# Nanobody substitutions at the interface with a DUF6597 domain

The starting design was a nanobody (VHH) that sat against strands and adjoining loops of a DUF6597 domain-containing protein from Bacteroidota. All structures and binding effects described here were computed, not measured.

Target sequence: MSKYQISYLSKRPLARLNPLIESIWMVTNDAEQSIDGIILPDGKIDLFLFLDEQDHFEIFISGICDEPIRKPAFPKSRMFAVSFYPTAAEYLFKQSFADLRNKRHVFETHFIGFAKRI

Starting nanobody sequence: QVQLVESGGGLVQAGGSLRLSCAASGFTLDDSLIWWYRQAPGKEREWVAAIYLGDDSTWYADSVKGRFTISRDNAKNTVYLQMNSLKPEDTAVYYCNVNRGIARYFYDSYWGQGTQVTVSA

Backbone model:
């Protein structure tokens, strides 16, 4: 058992989605304390869903990152991700992600809170 | 278990060069994310270079781009930092840091004890 209570899961998308989505993955921190972590760049557009122990959650989309990014795993939290190939993400979301290089956009929390309750 | 030993530090005149080594023992460095950090007296520790050994991708802080080069030697289980065109502001203790992780998330961190680099005017 790791001295850190971090776990990672990954699934391949349904075969029809393979041209659009590289992977679906999750990081879980089951510890009571934050763990300093780093996400290695993968050349993809990542849609993230973050959940914590207080049933708060956020959804955000990250542009292409070209250097390692510090991303703590907060206590008792989960971070789900869908990694899109860039051209697929631009097609699906009808926008360029060039303005989000090494950045992220956080979506409206009222919508996310509603989805969480159901 | 991981042990990291930095070496190659010393006193050098401005404009000179040094090569730092970070030798690992206890396991192979394959698929690790390795950083060089430095800390000058009274300042916070800052990263200067990184390499991901899975695909040899490298990254450099703006302050050292074009002057420093990070590399590896798998046979010696060692990572190097070649430092050229050294300036007095490069004076610091240089630390090797190894991050291990799962897939794309790196969190299990190990540090060496550091090696002093002093650049005289």
């Amino acid at each position: 058992m790791s001295k850190y209570q971090i776990s990672y899961l990954s699934k391949r998308p349904l075969a029809r989605l393979n041209p659009l989505i590289e992977s679906i993955w999750m990081v879980t921190n089951d510890a009571e304390q934050s763990i300093d972590g780093i996400i290695l760049p993968d050349g993809k557009i990542d849609l993230f869903l973050f959940l914590d122990e207080q049933d708060h959650f956020e959804i955000f989309i990250s542009g292409i990152c070209d250097e390692p990014i510090r991303k703590p795993a907060f206590p008792k939290s989960r971070m789900f991700a869908v990694s899109f190939y860039p051209t697929a993400a631009e097609y699906l979301f009808k926008q360029s992600f060039a303005d989000l290089r090494n950045k992220r956009h956080v979506f409206e929390t009222h919508f996310i809170g509603f989805a969480k309750r159901i | 278990q991981v042990q990291l030993v930095e070496s190659g530090g010393g006193l050098v005149q401005a404009g000179g060069s040094l090569r730092l080594s970070c030798a690992a023992s206890g396991f192979t460095l394959d698929d690790s994310l390795i950083w060089w950090y430095r800390q000058a007296p009274g300042k916070e520790r800052e990263w200067v270079a990184a390499i991901y050994l899975g695909d040899d991708s490298t990254w450099y802080a703006d302050s050292v781009k074009g002057r420093f080069t990070i590399s590896r030697d798998n046979a010696k289980n060692t990572v190097y930092l070649q430092m050229n065109s050294l300036k007095p502001e490069d004076t610091a203790v240089y630390y090797c840091n190894v991050n291990r992780g799962i897939a794309r998330y790196f969190y299990d961190s190990y540090w060496g004890q550091g090696t002093q680099v002093t650049v005289s005017a």

Numbering is sequential along each chain, not by an antibody scheme. The binder's CDR3 loop ran alongside target residues I38 to L40, pairing with their backbone and reaching Y4, I6 and Y8. Binder L33 and W35 in CDR1, with Y52 and W59 in CDR2, covered a patch around target I38, L40 and P68. Each round altered the best design so far, called the template.

## CDR3 and the adjoining CDR1 face

Round 1 substituted Y to R at position 105 in CDR3. The tyrosine lay among target I6, V27, G37, I38, I39 and A73 and hydrogen-bonded to the backbone of K71 and A73. The substitution was predicted to be highly detrimental to binding. No reliable pose emerged, probably because this largely nonpolar pocket accommodated a charge poorly.

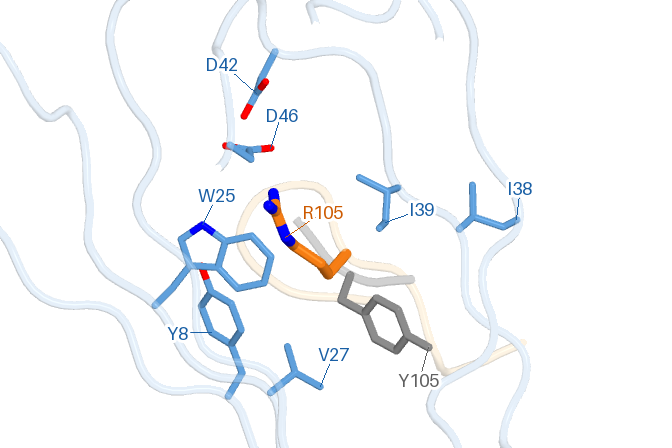
Y to R at position 105, with the old side chain in gray, the new in orange, and target residues including V27, I38 and I39 in blue. The close-ups each come from a single predicted structure, whose polar contacts are dashed; a bond that most other predictions lack is treated as absent in the text.

Round 2 changed D to T at position 108, where the CDR3 aspartate rested against target Y4. With threonine present, modelled binding appeared diminished. T108 only grazed target Y4 and D36, and binder Y105 lost its packing on target I38, suggesting a less well seated loop.

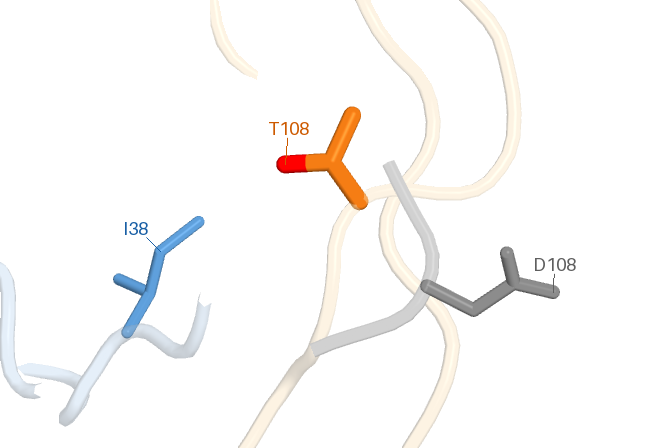
D to T at position 108, with the old binder overlaid on the new pose and target I38 drawn.

Round 3 combined W to E at position 35 with R to L at position 100. W35 had packed against target I38 and P68, while R100 in CDR3 had no lasting target contact. Predicted affinity went up, and the variant became the template. E35 formed a salt bridge with target R70, binder W47 and A50 gained packing around target P68, and L100 stayed out of contact. The charge pairing was a plausible cause, although neither substitution was tested alone.

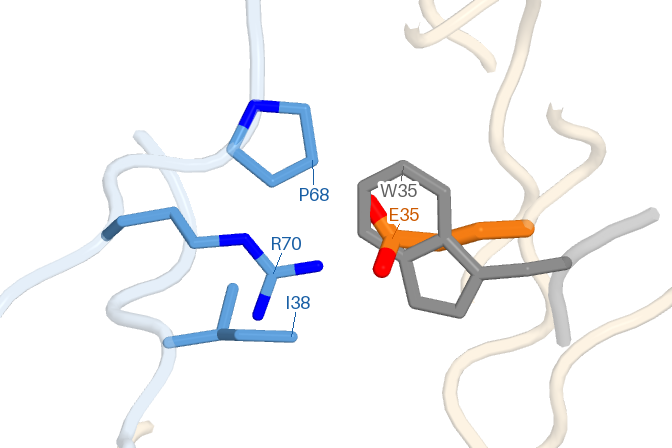
W to E at position 35, with target I38, P68 and R70.

## The CDR3 stretch facing target I38, Y8 and Y4

Round 4 substituted F to I at position 106. The phenylalanine lay against target L40 and shared a backbone hydrogen bond with I38. The change was predicted to be strongly detrimental, and the binder could not be placed with confidence. A side chain branched near the backbone may have fitted this surface less well than a flat ring.

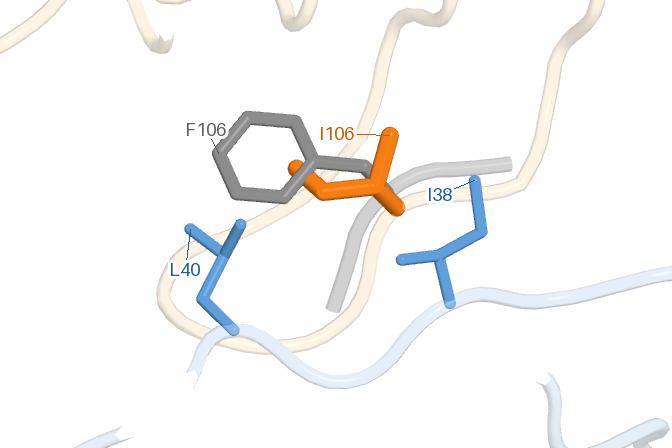
F to I at position 106, with target I38 and L40.

Round 5 paired I to L at position 102 with Y to L at position 107. I102 had touched target Y8, and Y107 had spanned target Y4, I6 and I35. With both leucines, modelled binding appeared greatly diminished. L102 still met Y8, but L107 retained only I6, and binder D108 lost its packing on target Y4. Reduced coverage at position 107 probably contributed.

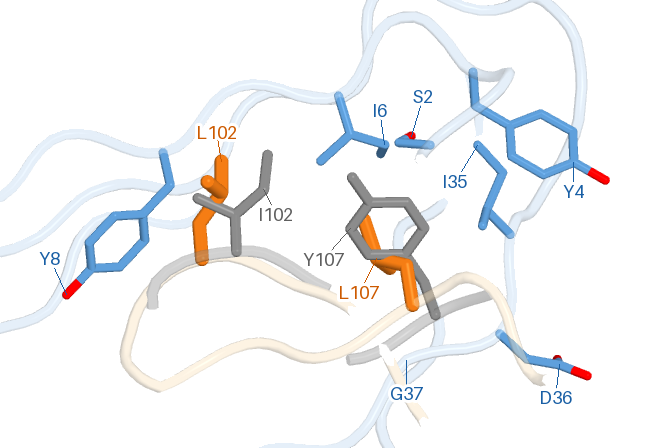
I to L at position 102 and Y to L at position 107, with target residues including Y4, I6, Y8 and I35.

Round 6 changed D to W at position 108, replacing the aspartate beside target Y4. Predicted affinity fell sharply. The tryptophan packed against both M1 and Y4 of the target, so the contacts did not explain the loss. Together with the threonine result, this suggested a preference for aspartate's charge or shape.

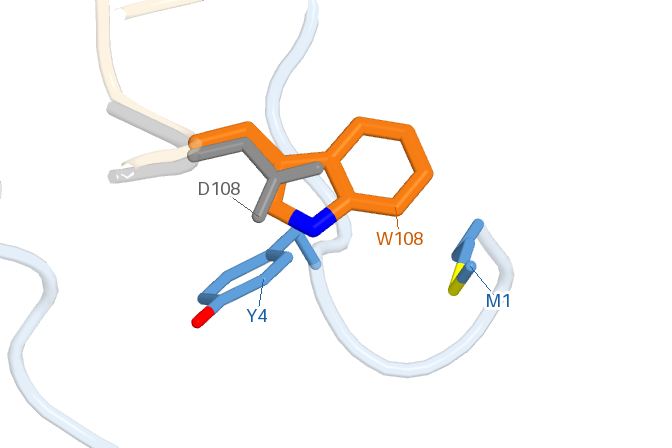
D to W at position 108, with target M1 and Y4.

Round 7 substituted Y to T at position 107, removing the ring that lay across target Y4, I6 and I35. This was predicted to be detrimental to binding. Threonine kept only I35 and was probably too short to span the patch.

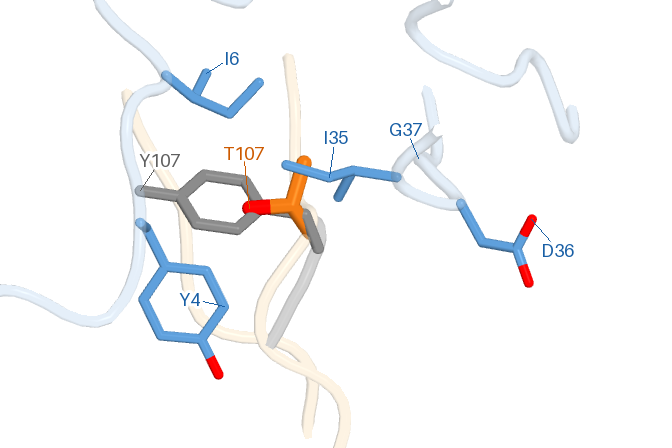
Y to T at position 107, with target residues including Y4, I6 and I35.

## The site around target D42

Round 8 combined L to F at position 33 with R to A at position 104. L33 had touched target I38 and L40. R104 in CDR3 had packed against target W25 and D42, formed a salt bridge with D42 and paired with the backbone of L40. In their presence, the substitutions left modelled binding much diminished, with no dependable pose. Lost charge pairing, crowding at position 33 or both could have been responsible.

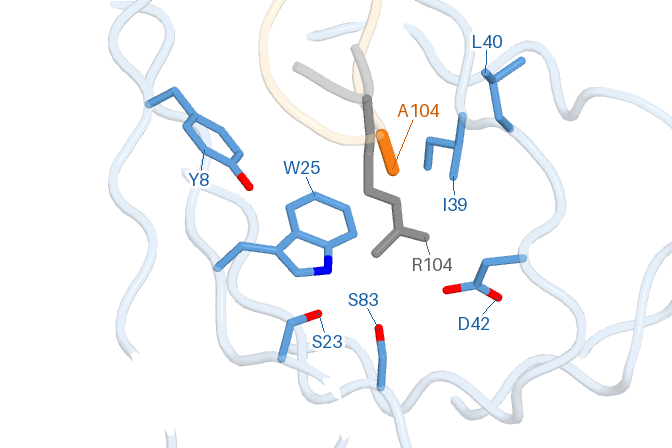
R to A at position 104, with target residues including W25, L40 and D42.

Round 9 paired N to T at position 99 with R to F at position 104. N99 in CDR3 had only brushed target I38, whereas R104 engaged target W25, L40 and D42. Predicted affinity dropped steeply, and no convincing complex emerged. A nonpolar ring was probably a poor partner for D42, though the effect of T99 could not be separated.

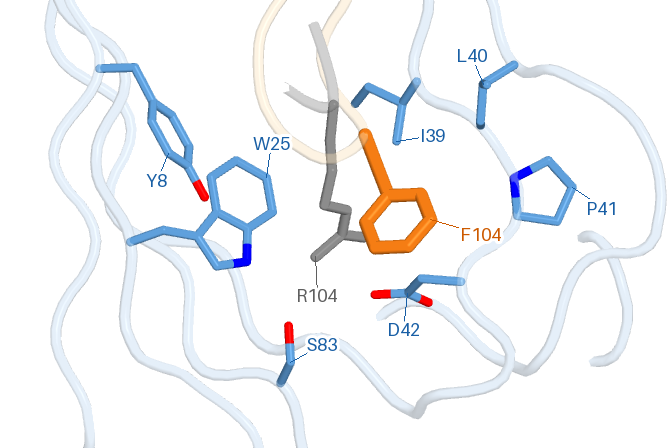
R to F at position 104, with target residues including W25, D42 and S83.

Round 10 changed only R to M at position 104, replacing the arginine that met target W25, L40 and D42. This was predicted to weaken binding. Methionine preserved the backbone bond to L40 and the packing against D42, but lost the salt bridge and the W25 contact. A long, flexible side chain apparently could not replace arginine's charged end.

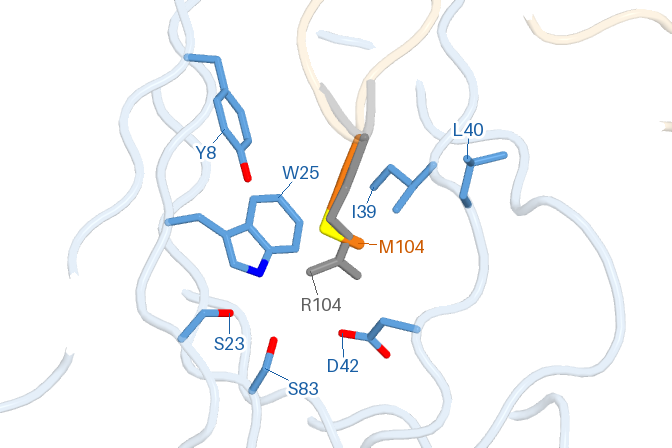
R to M at position 104, with target residues including W25, L40 and D42.

## The surface around target I38 and L40

Round 11 combined L to T at position 53 with F to Y at position 106. L53 in CDR2 had no persistent target contact, while F106 met target L40 and the I38 backbone. Modelled binding appeared enhanced, and both substitutions entered the template. Y106 kept those contacts, and T53 remained off the interface. Binder R104 traded packing on target D42 for packing on Y8, a salt bridge with E22 and a hydrogen bond to S23. That rearrangement may have helped, but could not be assigned to either substitution.

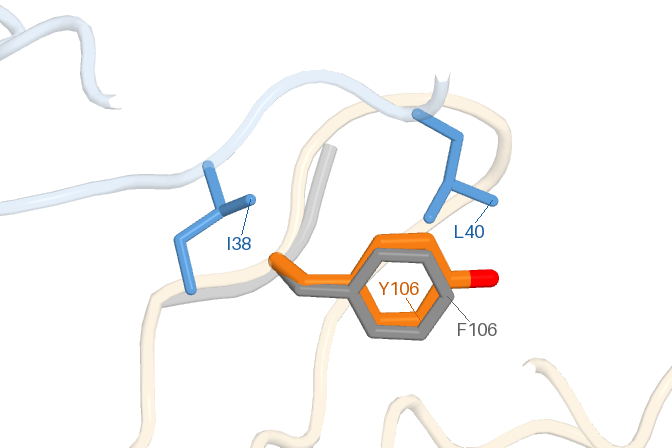
F to Y at position 106, with target I38 and L40.

Round 12 paired E to W at position 35 with Y to P at position 106. E35 had formed the salt bridge with target R70, and Y106 had met target I38 and L40. Predicted affinity went down markedly. W35 regained target I38 and P68 at the expense of the salt bridge, while P106 retained the tyrosine's partners. The missing charge pair and proline's constrained backbone were both possible causes.

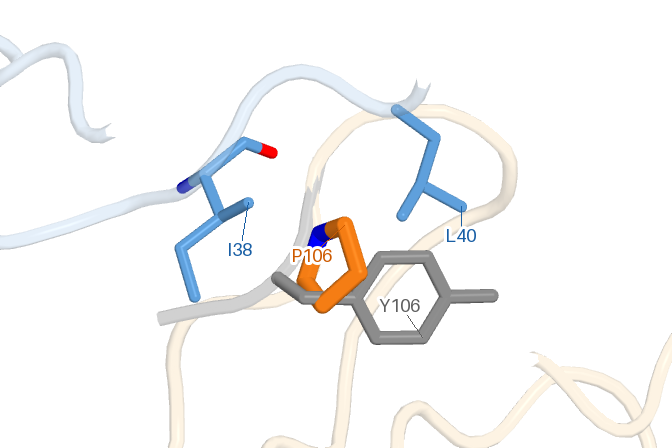
Y to P at position 106, with target I38 and L40.

Round 13 substituted I to V at position 34, a CDR1 site without sustained target contact. The change was predicted to be roughly neutral for binding and was not carried forward. Valine also stayed out of contact, consistent with a conservative change outside the binding surface.

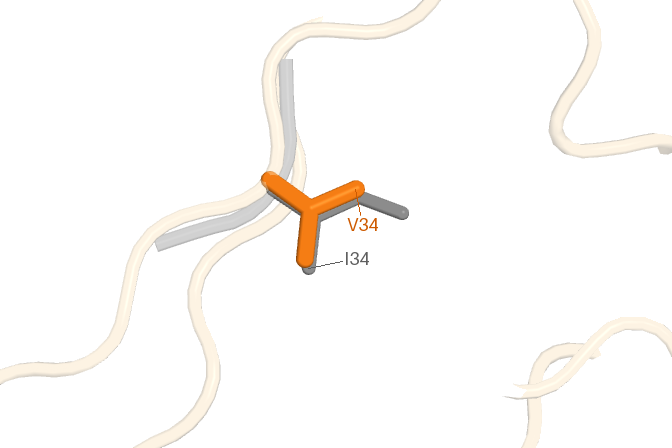
I to V at position 34, with no target residue near enough to be drawn.

## The target strands bearing I6, Y8 and I35

Round 14 combined Y to W at position 52 with Y to S at position 107. Y52 had rested on target L40, and Y107 on target Y4, I6 and I35. With this pair, computed binding appeared severely diminished, and no reliable pose was found. Serine probably left the patch uncovered, although the larger ring in CDR2 may also have interfered.

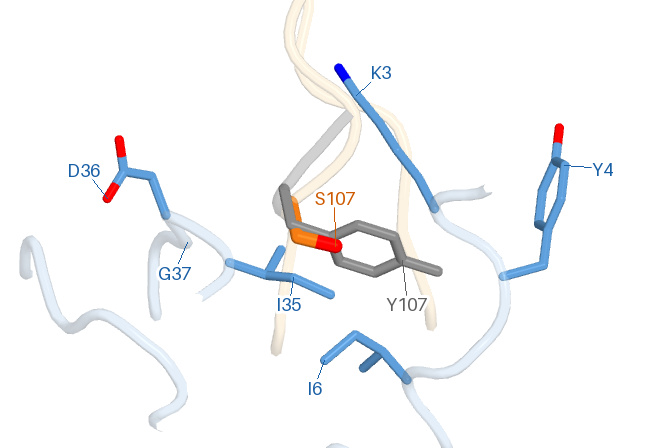
Y to S at position 107, with target residues including Y4, I6 and I35.

Round 15 paired N to L at position 99 with Y to G at position 107. In this template N99 packed against target I38, while Y107 still covered target Y4, I6 and I35. Predicted affinity fell substantially. L99 kept I38, but G107 merely skimmed target I35 to G37, and binder R104 lost its polar links to target E22, S23 and S83. Removing the ring may have unsettled the wider loop, though L99 could have contributed.

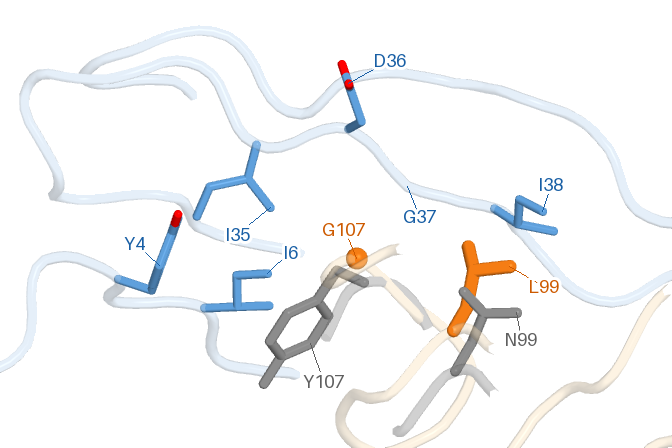
N to L at position 99 and Y to G at position 107, with target residues including Y4, I6, I35 and I38.

Round 16 combined A to W at position 103 with Y to L at position 107. A103 in CDR3 had touched target Y8, and Y107 target Y4, I6 and I35. The pair was predicted to be highly detrimental to binding, and the pose became uncertain. Because L107 had allowed a pose in round 5, on an earlier template, bulk at position 103 plausibly added to the damage.

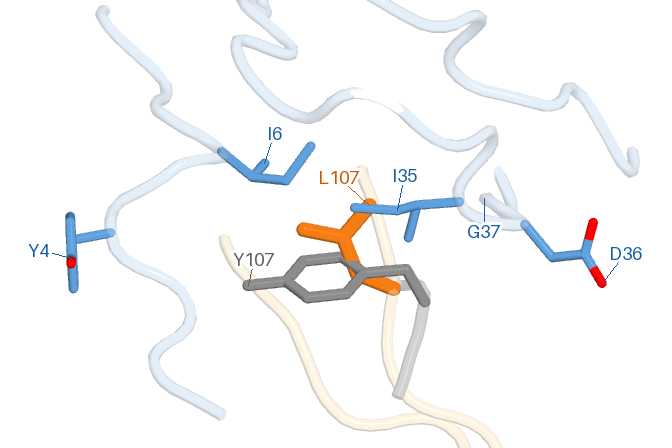
Y to L at position 107, with target residues including Y4, I6 and I35.

## Side chains beside target Y8 and L40

Round 17 substituted A to G at position 103, removing the methyl group next to target Y8. With glycine present, modelled binding appeared enhanced, and this variant became the template. G103 made only glancing contact with target Y8 and L40. Its neighbour R104 gained hydrogen bonds to Y8 and the L40 backbone and packed against target D42 again, while releasing E22 and S23. Glycine's small size or flexibility probably let the loop settle closer.

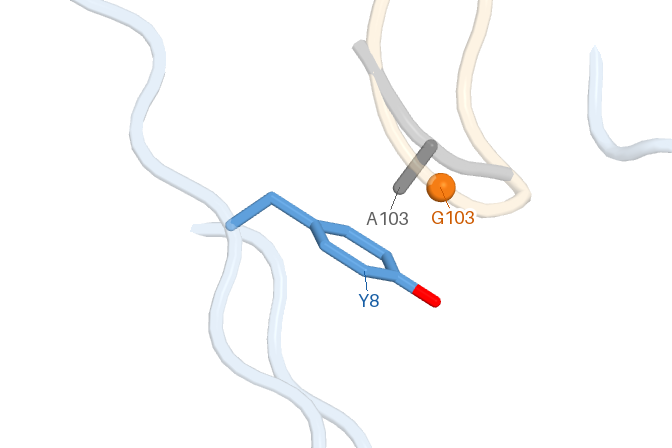
A to G at position 103, with target Y8.

Round 18 changed L to V at position 33, where leucine reached target I38, L40 and P68. Predicted affinity went down, so leucine was retained. Valine kept only L40, and binder R104 lost its hydrogen bonds to target Y8 and L40 as it returned to E22 and S23. The shorter side chain apparently underfilled the patch, with effects reaching CDR3.

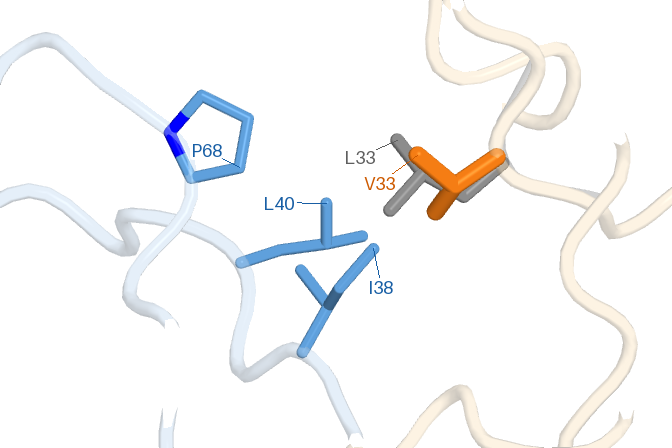
L to V at position 33, with target I38, L40 and P68.

## The interface as a whole

The best design came from round 17 and was predicted to bind far better than the starting nanobody, with a confidently modelled interface. It carried W to E at position 35, L to T at 53, R to L at 100, A to G at 103 and F to Y at 106.

Final nanobody sequence: QVQLVESGGGLVQAGGSLRLSCAASGFTLDDSLIEWYRQAPGKEREWVAAIYTGDDSTWYADSVKGRFTISRDNAKNTVYLQMNSLKPEDTAVYYCNVNLGIGRYYYDSYWGQGTQVTVSA

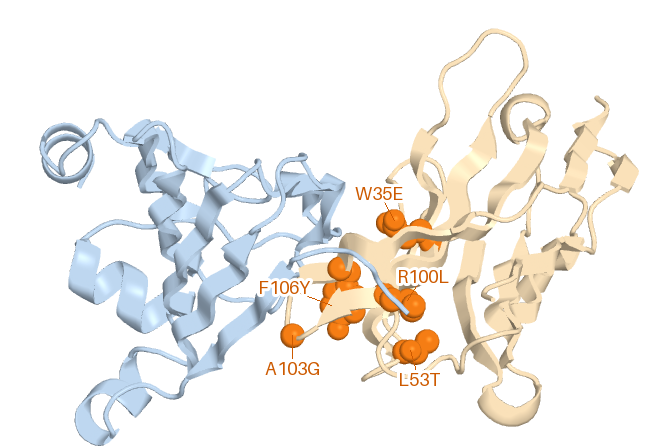
The final complex, with the target in pale blue, the binder in pale orange and side chains that differ from the start as orange spheres.

The predictions favored an interface carried by binder positions 104 to 107, with backbone pairing to target I38 and L40. Position 104 was best served by arginine, which in the final design formed salt bridges with target D42 and D46. Tyrosine at 105 suited a nonpolar pocket edged by backbone hydrogen-bond partners. An aromatic ring was preferred at 106, against target L40, and tyrosine at 107, across target Y4, I6 and I35. Glycine at 103 and aspartate at 108 were the favored flanking residues.

Outside CDR3, the predictions favored leucine over valine at position 33 and, on evidence from paired substitutions only, glutamate at 35 opposite target R70. They argued against an uncharged residue at 104, arginine at 105, loss of the ring at 106 or 107, and bulk at 108 and possibly 103.